Q: A phenylalanine, flanked along its helix by a tyrosine and another phenylalanine, stands out on annelid Mediator of RNA polymerase II transcription subunit 22. That protein is the target: MSKSQTTAKVLPPTKESQLKSYQKRLKDDVRSMYENFSEIFKLVKIDEDSVLGKPSQAEQDRYEIEVRAANMVRAAESLMRLVSEIKQFLILNDFAQVNEALKQNVDYYMRAQNKIDSHINIIREEMINELYDLEEEYYSSQYK

The starting design is a three-helix minibinder: GVTQRDFRDKARDAYRDAADADDRDEVRDAGRDFEDALEDLAELFRDFGGFDELADLLDDDVDDQIDALRDLA

Structure prediction before any mutation:
Amino acid sequence: MSKSQTTAKVLPPTKESQLKSYQKRLKDDVRSMYENFSEIFKLVKIDEDSVLGKPSQAEQDRYEIEVRAANMVRAAESLMRLVSEIKQFLILNDFAQVNEALKQNVDYYMRAQNKIDSHINIIREEMINELYDLEEEYYSSQYK
Amino acid sequence: GVTQRDFRDKARDAYRDAADADDRDEVRDAGRDFEDALEDLAELFRDFGGFDELADLLDDDVDDQIDALRDLA
Repeated sequence: MSKSQTTAKVLPPTKESQLKSYQKRLKDDVRSMYENFSEIFKLVKIDEDSVLGKPSQAEQDRYEIEVRAANMVRAAESLMRLVSEIKQFLILNDFAQVNEALKQNVDYYMRAQNKIDSHINIIREEMINELYDLEEEYYSSQYK
Repeated sequence: GVTQRDFRDKARDAYRDAADADDRDEVRDAGRDFEDALEDLAELFRDFGGFDELADLLDDDVDDQIDALRDLA
């Protein structure tokens, strides 16, 4: 019977590398969310301050706000995918008591992530369609 | 505990608020919705056990970004 303690409490190099990868993805996605959010804040401030702004500039700023908000949704989707990968990592690294509650929760979250991804894509498509409708109204009104 | 659904719902609400914002106070409110979503995500990582380091990292980044948003106001 072997009772080696030299490696049992220390994370294997592959697990440490995977943890660092998760940390980087977390930082990158959070940074993306806040950078896009900060740009929305700047654009709203600019629109409030400009009484003499051109209508085409206001439409471009509104379009950028919509794209930035969609990028934040994309980053949130990436974070939800990260959660699912971590759950799979825990299960696959043979915690032998993958209890049915954790396994059922992982399966639920994986199915919910796919559903959320679909809903996020629907919202993104709705925003894109709204932007197309606004562009059509703008171009239609320019000749009157 | 917090669920992945709770994070998704809060993130979607923050997205909608940010896209519809007309002034700086509405943008700040959307930022608080993102803060709440990220706090739920941190709690979710803590619930998985062994991922407290990711949760702590997330909380640190959130605090820095909240301070930056507060300075913009």

What kind of evidence is there?

A: All structures and effects come from computation, and none from experiment. Each variant is compared with the working design, the best so far.

Q: How does p.Leu38Tyr + p.Leu57Met compare in predicted affinity?

A: It falls short and is dropped. Binder Leu38 rests on target Tyr34, and Leu57 on target Gln23. The variant has no reliable pose, leaving the cause open.

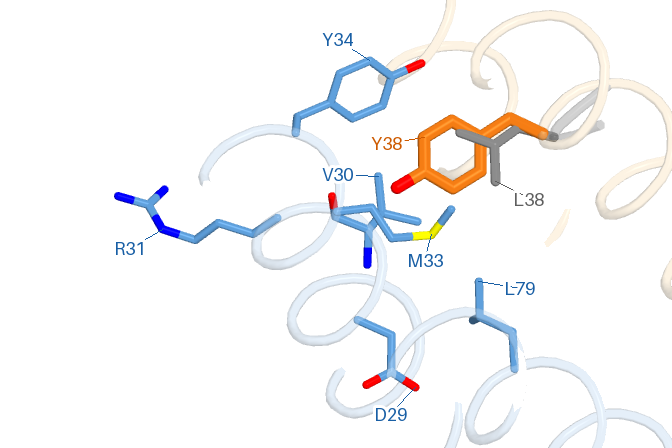
p.Leu38Tyr overlaid on the earlier pose near target Val30, Met33 and Tyr34, with the old side chain gray, the new orange and target residues blue. Throughout, dashed lines are the polar contacts of just the one model drawn; a bond that most other predictions lack is treated as absent in the text.

Q: Is p.Asp20Ser + p.Asp23Trp predicted to bind more tightly?

A: No, less tightly. Binder Asp20 has no stable contact, and Asp23 only grazes target Val44 and Glu48. The variant cannot be placed confidently, and such faint contacts don't explain why.

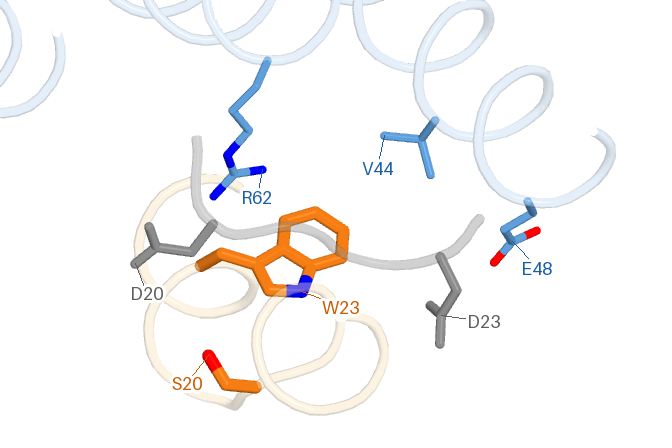
p.Asp20Ser + p.Asp23Trp overlaid on the earlier pose near target Val44, Glu48 and Arg62.

Q: Does p.Asp61Glu + p.Gln65Phe leave predicted affinity intact?

A: It actually increases, and both mutations enter the working design. The longer Glu61 settles against target Val30, which aspartate only brushed. Phe65 keeps glutamine's contact with target Tyr34 and adds Phe37, the central phenylalanine. A ring plausibly suits that aromatic patch, though neither mutation is tested alone.

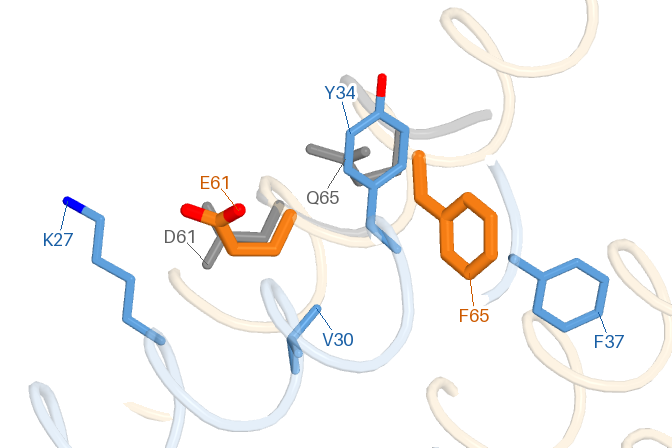
p.Asp61Glu + p.Gln65Phe beside target Lys27, Val30, Tyr34 and Phe37.

Q: Is p.Leu69Met likely to make the binder stickier?

A: No, likely about unchanged, so leucine stays. It skims target Phe41, whereas methionine lies against Phe37 and Phe41, with no evident benefit.

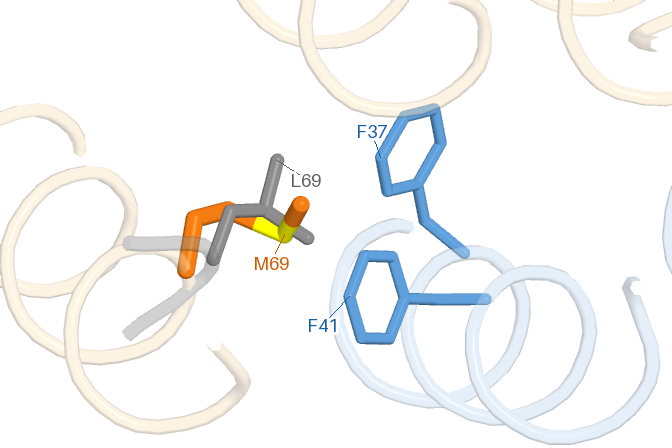
p.Leu69Met beside target Phe37 and Phe41.

Q: Is p.Ala21Ser predicted to be the better binder?

A: No, far worse. Binder Ala21, in a loop, hardly reaches target Val44, yet serine leaves no dependable pose. The contacts don't account for this.

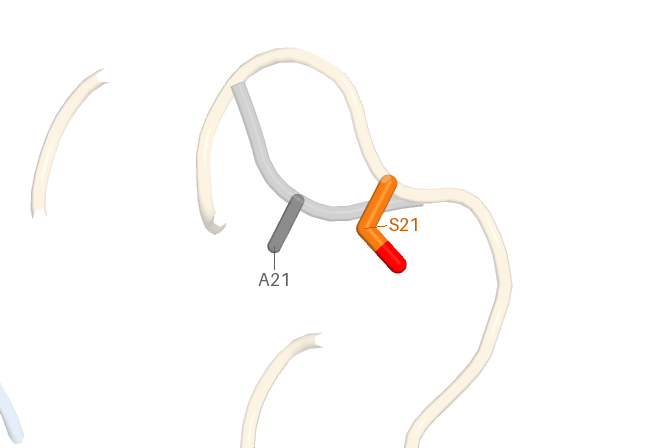
p.Ala21Ser, with no target residue near enough to draw.

Q: Would you expect p.Tyr15Lys + p.Leu58Ala to destabilise the complex?

A: Yes, it is likely destabilised. Binder Tyr15 covers target Met72, Val73 and Ala76 and hydrogen-bonds to the Met72 backbone, while Leu58 meets target Leu26. The new pose is uncertain; charge beside a nonpolar patch or reduced packing could be responsible.

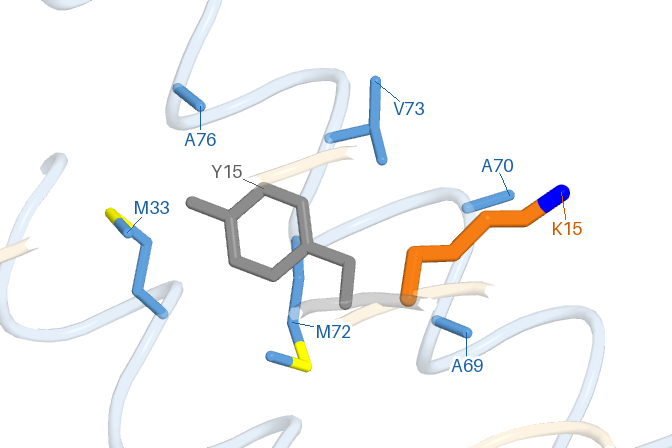
p.Tyr15Lys near target Met72, Val73 and Ala76.

Q: Where does p.Arg8Tyr stand in predicted affinity?

A: It outperforms the working design and is kept. In the first helix, arginine leans on target Met80; tyrosine spreads across Ala76, Glu77 and Met80. Its flat ring probably covers this surface better.

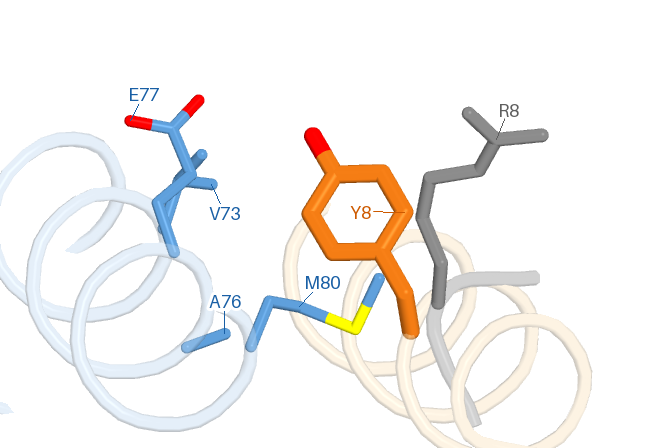
p.Arg8Tyr beside target Val73, Ala76, Glu77 and Met80.

Q: Should p.Gln4Pro bind more tightly?

A: No, far less tightly in the prediction. Proline retains glutamine's packing against target Met80 and Val83 but loses its hydrogen bonds to Ser84 and Lys87. That loss may explain the drop, and proline could also disturb the first helix.

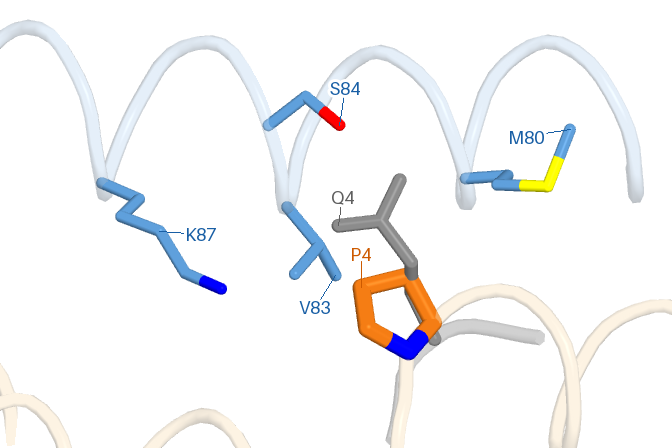
p.Gln4Pro beside target Met80, Val83, Ser84 and Lys87.

Q: Does predicted affinity survive p.Arg24Asp?

A: No, it drops steeply. From the second helix, Arg24 hydrogen-bonds to the backbone of target Phe41 and Lys42 and lies against Phe41, Lys45 and Ile46. Aspartate gives no trustworthy pose, presumably because it is short and cannot donate those bonds.

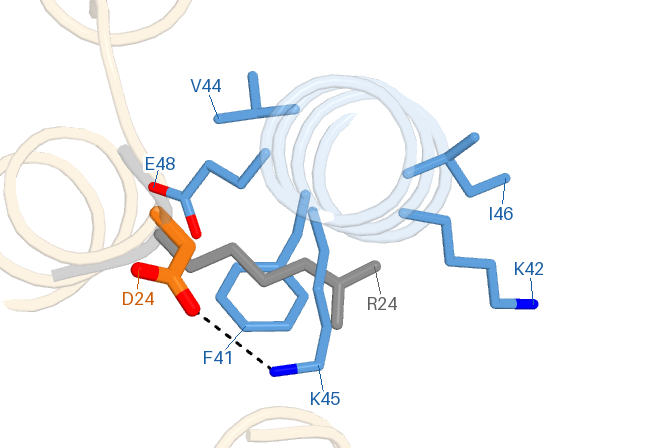
p.Arg24Asp near target Phe41, Lys42, Lys45 and Ile46.

Q: Is p.Arg28Gln + p.Leu58Lys likely to be stickier?

A: No, likely much less sticky, with no credible pose. Binder Arg28 rests on target Phe41, and Leu58 on target Leu26. Both variants replacing Leu58 lose ground, hinting that its hydrophobic bulk matters, but each carries another mutation.

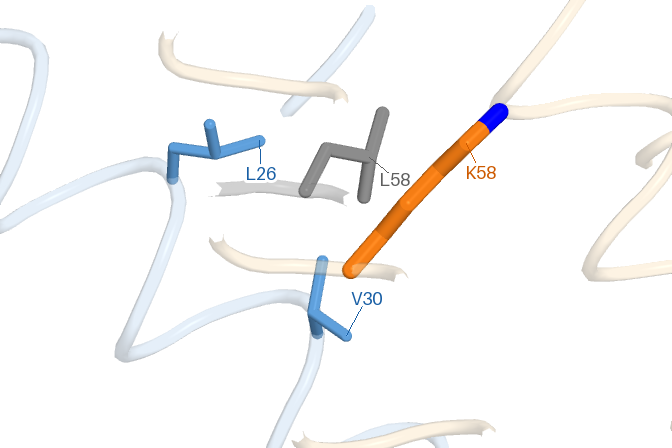
p.Leu58Lys overlaid on the earlier pose near target Leu26 and Val30.

Q: Is p.Asp23Asn + p.Phe48Leu predicted to be an improvement?

A: Yes, predicted better, and both carry forward. Binder residue 23 still just grazes target Val44. Phe48 touches target Val83, Ile86, Lys87 and Leu90, and leucine keeps only Lys87. However, binder Gly50 gains a backbone hydrogen bond to target Lys15, and binder Phe51 packs there too. The smaller residue may let this loop settle, though the lost charge could also contribute.

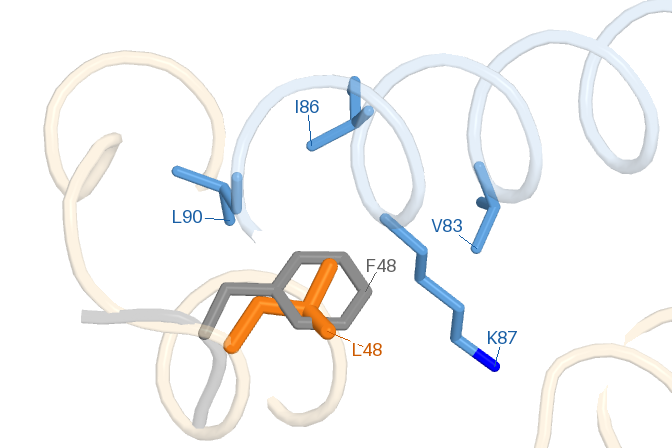
p.Phe48Leu near target Val83, Ile86, Lys87 and Leu90.

Q: Would you expect p.Tyr15Ala to weaken the complex?

A: No, it is likely stabilised, and alanine is adopted. Of tyrosine's contacts with target Met33, Met72, Val73 and Ala76, only Met72 remains. Meanwhile binder Ala18 reaches target Ile40, and binder Phe34 reaches Met72. Removing bulk may let the helices seat better, so the earlier lysine variant's decline probably isn't due to losing the ring.

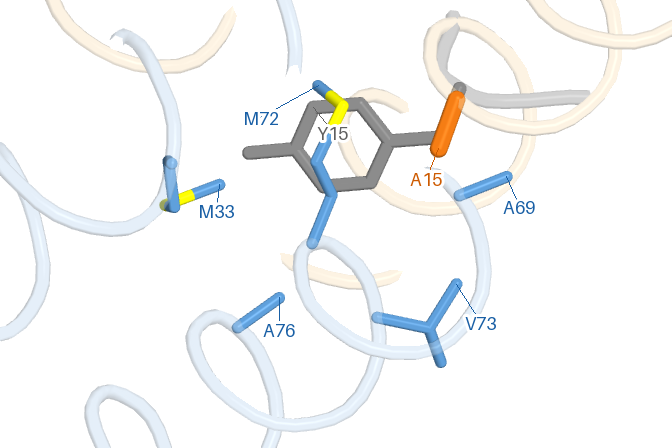
p.Tyr15Ala near target Met33, Met72, Val73 and Ala76.

Q: How does p.Val27Ala compare in predicted affinity?

A: It matches the working design closely, and valine stays. Alanine holds target Phe41 but gives up Phe37 and Val44, contacts that seem dispensable at this position.

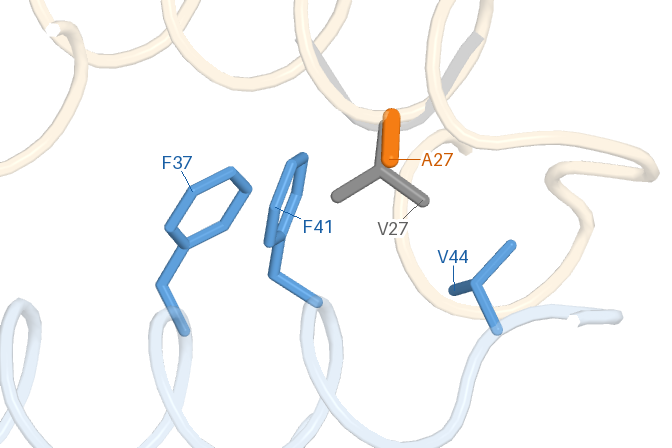
p.Val27Ala near target Phe37, Phe41 and Val44.

Q: Does p.Arg12Val + p.Leu69Met bind more tightly in the model?

A: No, about as tightly, so neither is kept. Binder residue 12 touches target Val73, and residue 69 target Phe37, both before and after.

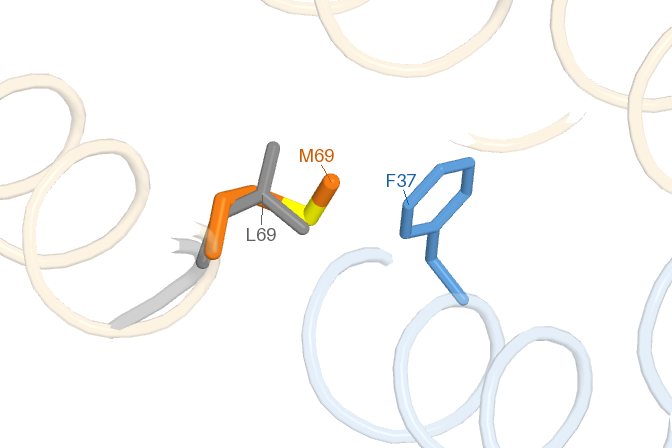
p.Leu69Met beside target Phe37.

Q: Does p.Ala18Leu + p.Val27Ala preserve predicted affinity?

A: Yes, it is intact, and the working design stands. Leu18 adds target Met72 to alanine's contacts with Phe37 and Ile40. Ala27 again keeps only target Phe41, and binder Tyr8 loses a hydrogen bond to target Glu77. Gains and losses may cancel.

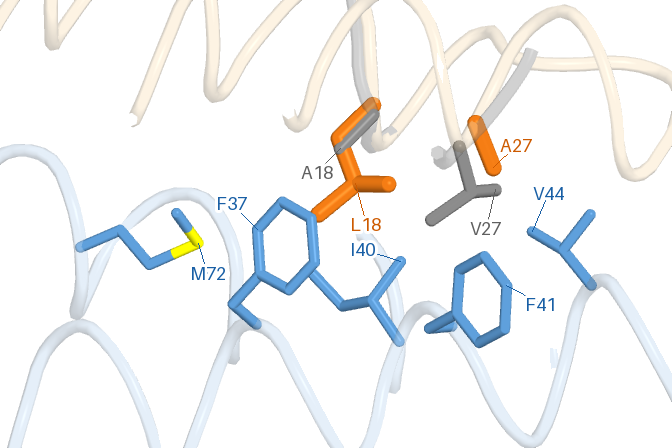
p.Ala18Leu + p.Val27Ala near target Phe37, Ile40, Phe41 and Met72.

Q: Is p.Phe34Gln + p.Phe45Ser likely to add stickiness?

A: No, it is likely less sticky. Binder Phe34 presses on target Met33 and Met72, which glutamine scarcely reaches. Binder Phe45 meets target Leu26, Val83 and Ile86, whereas serine has no lasting contact. The loop's contacts with target Lys15 also go. Lost hydrophobic packing is a plausible cause.

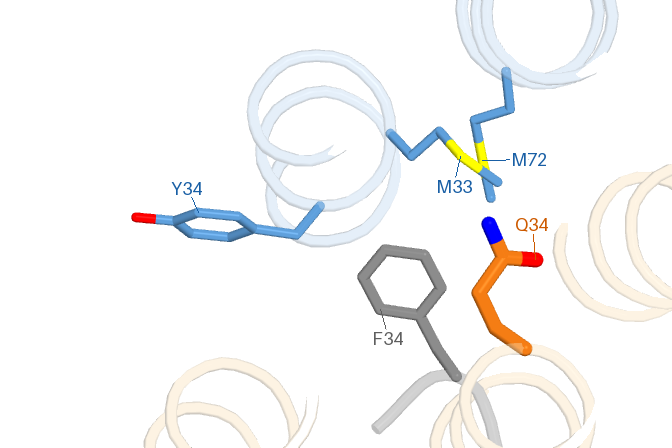
p.Phe34Gln near target Met33, Tyr34 and Met72.

Q: Is p.Phe34Arg + p.Leu48Asp the better predicted binder?

A: No, it is comparable and not adopted. Arg34 trades target Met33 and Met72 for Phe37, while Asp48 replaces packing against target Lys87 with a salt bridge. Either the binder can spare Phe34, or the salt bridge compensates.

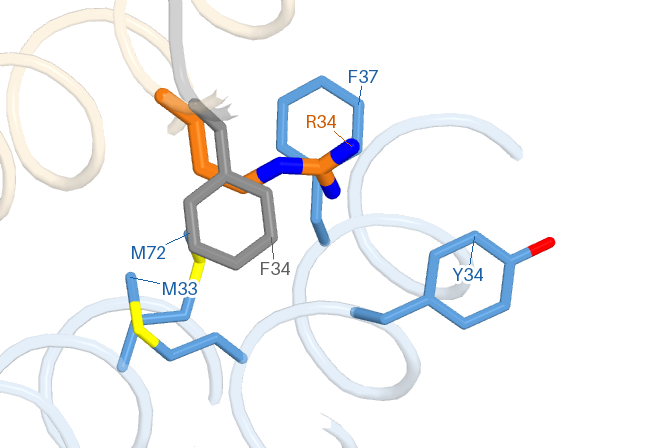
p.Phe34Arg near target Met33, Phe37 and Met72.

Q: Would you expect p.Arg5Gln to destabilise the complex?

A: No, stability likely stays the same, and arginine remains. It has no consistent contact, and glutamine merely brushes target Met80.

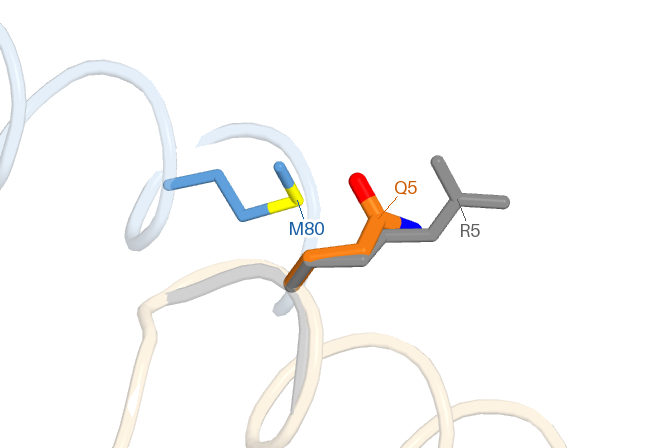
p.Arg5Gln near target Met80.

Q: How does p.Phe45Met fare in predicted affinity?

A: It is about level, so phenylalanine stays. Methionine keeps target Leu26 but loses Val83 and Ile86. Given the serine variant, a sizeable hydrophobic side chain may suffice here, though serine is never tested alone.

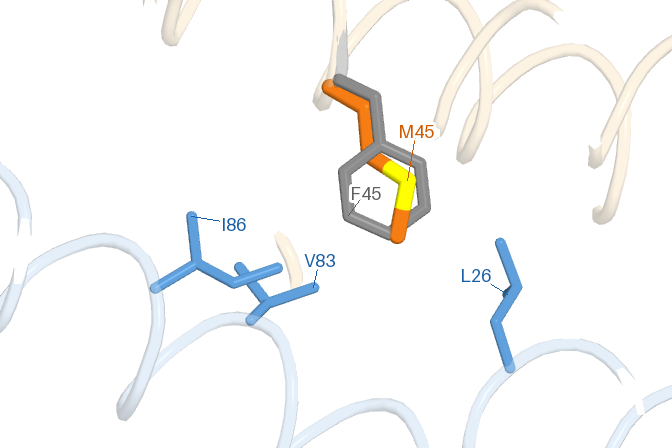
p.Phe45Met near target Leu26, Val83 and Ile86.

Q: Which design comes out best overall?

A: The one carrying p.Arg8Tyr + p.Tyr15Ala + p.Asp23Asn + p.Phe48Leu + p.Asp61Glu + p.Gln65Phe. It is predicted to bind far better than the start, with a confidently modelled interface. Its sequence is: GVTQRDFYDKARDAARDAADADNRDEVRDAGRDFEDALEDLAELFRDLGGFDELADLLDDEVDDFIDALRDLA

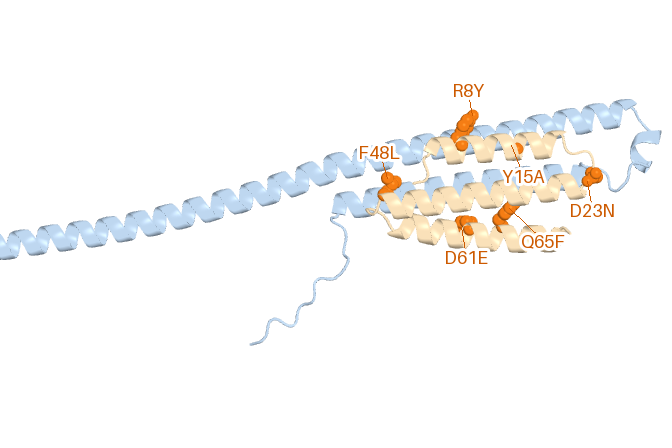
The final complex, with the target pale blue, the binder pale orange and side chains that differ from the start as orange spheres.

Q: What does this target want from a binder?

A: The predictions favor broad hydrophobic coverage with polar anchors toward either end. The clearest anchors are binder Gln4, hydrogen-bonding to target Ser84 and Lys87, and binder Arg24, reaching the target backbone around Phe41.

Between them, they favor tyrosine at binder position 8 over target Ala76 and Met80, and little bulk at 15, facing target Met72. Phe65 against target Tyr34 and Phe37 is favored together with Glu61, which ends up in a salt bridge with target Arg31. Leu48 is likewise favored together with Asn23. Sizeable nonpolar residues at binder positions 45 and 58, against target Leu26, look worth keeping, as do binder Phe51 and Leu54 near target Tyr22 and Ile86, although those two are never varied. Binder positions 5, 27 and 69 tolerate the changes tried.

The predictions argue against proline at binder position 4, aspartate at 24 and serine at 21, and, less certainly, against making 34 and 45 polar together or replacing Leu58. More contacts at one position do not by themselves mean better predicted binding.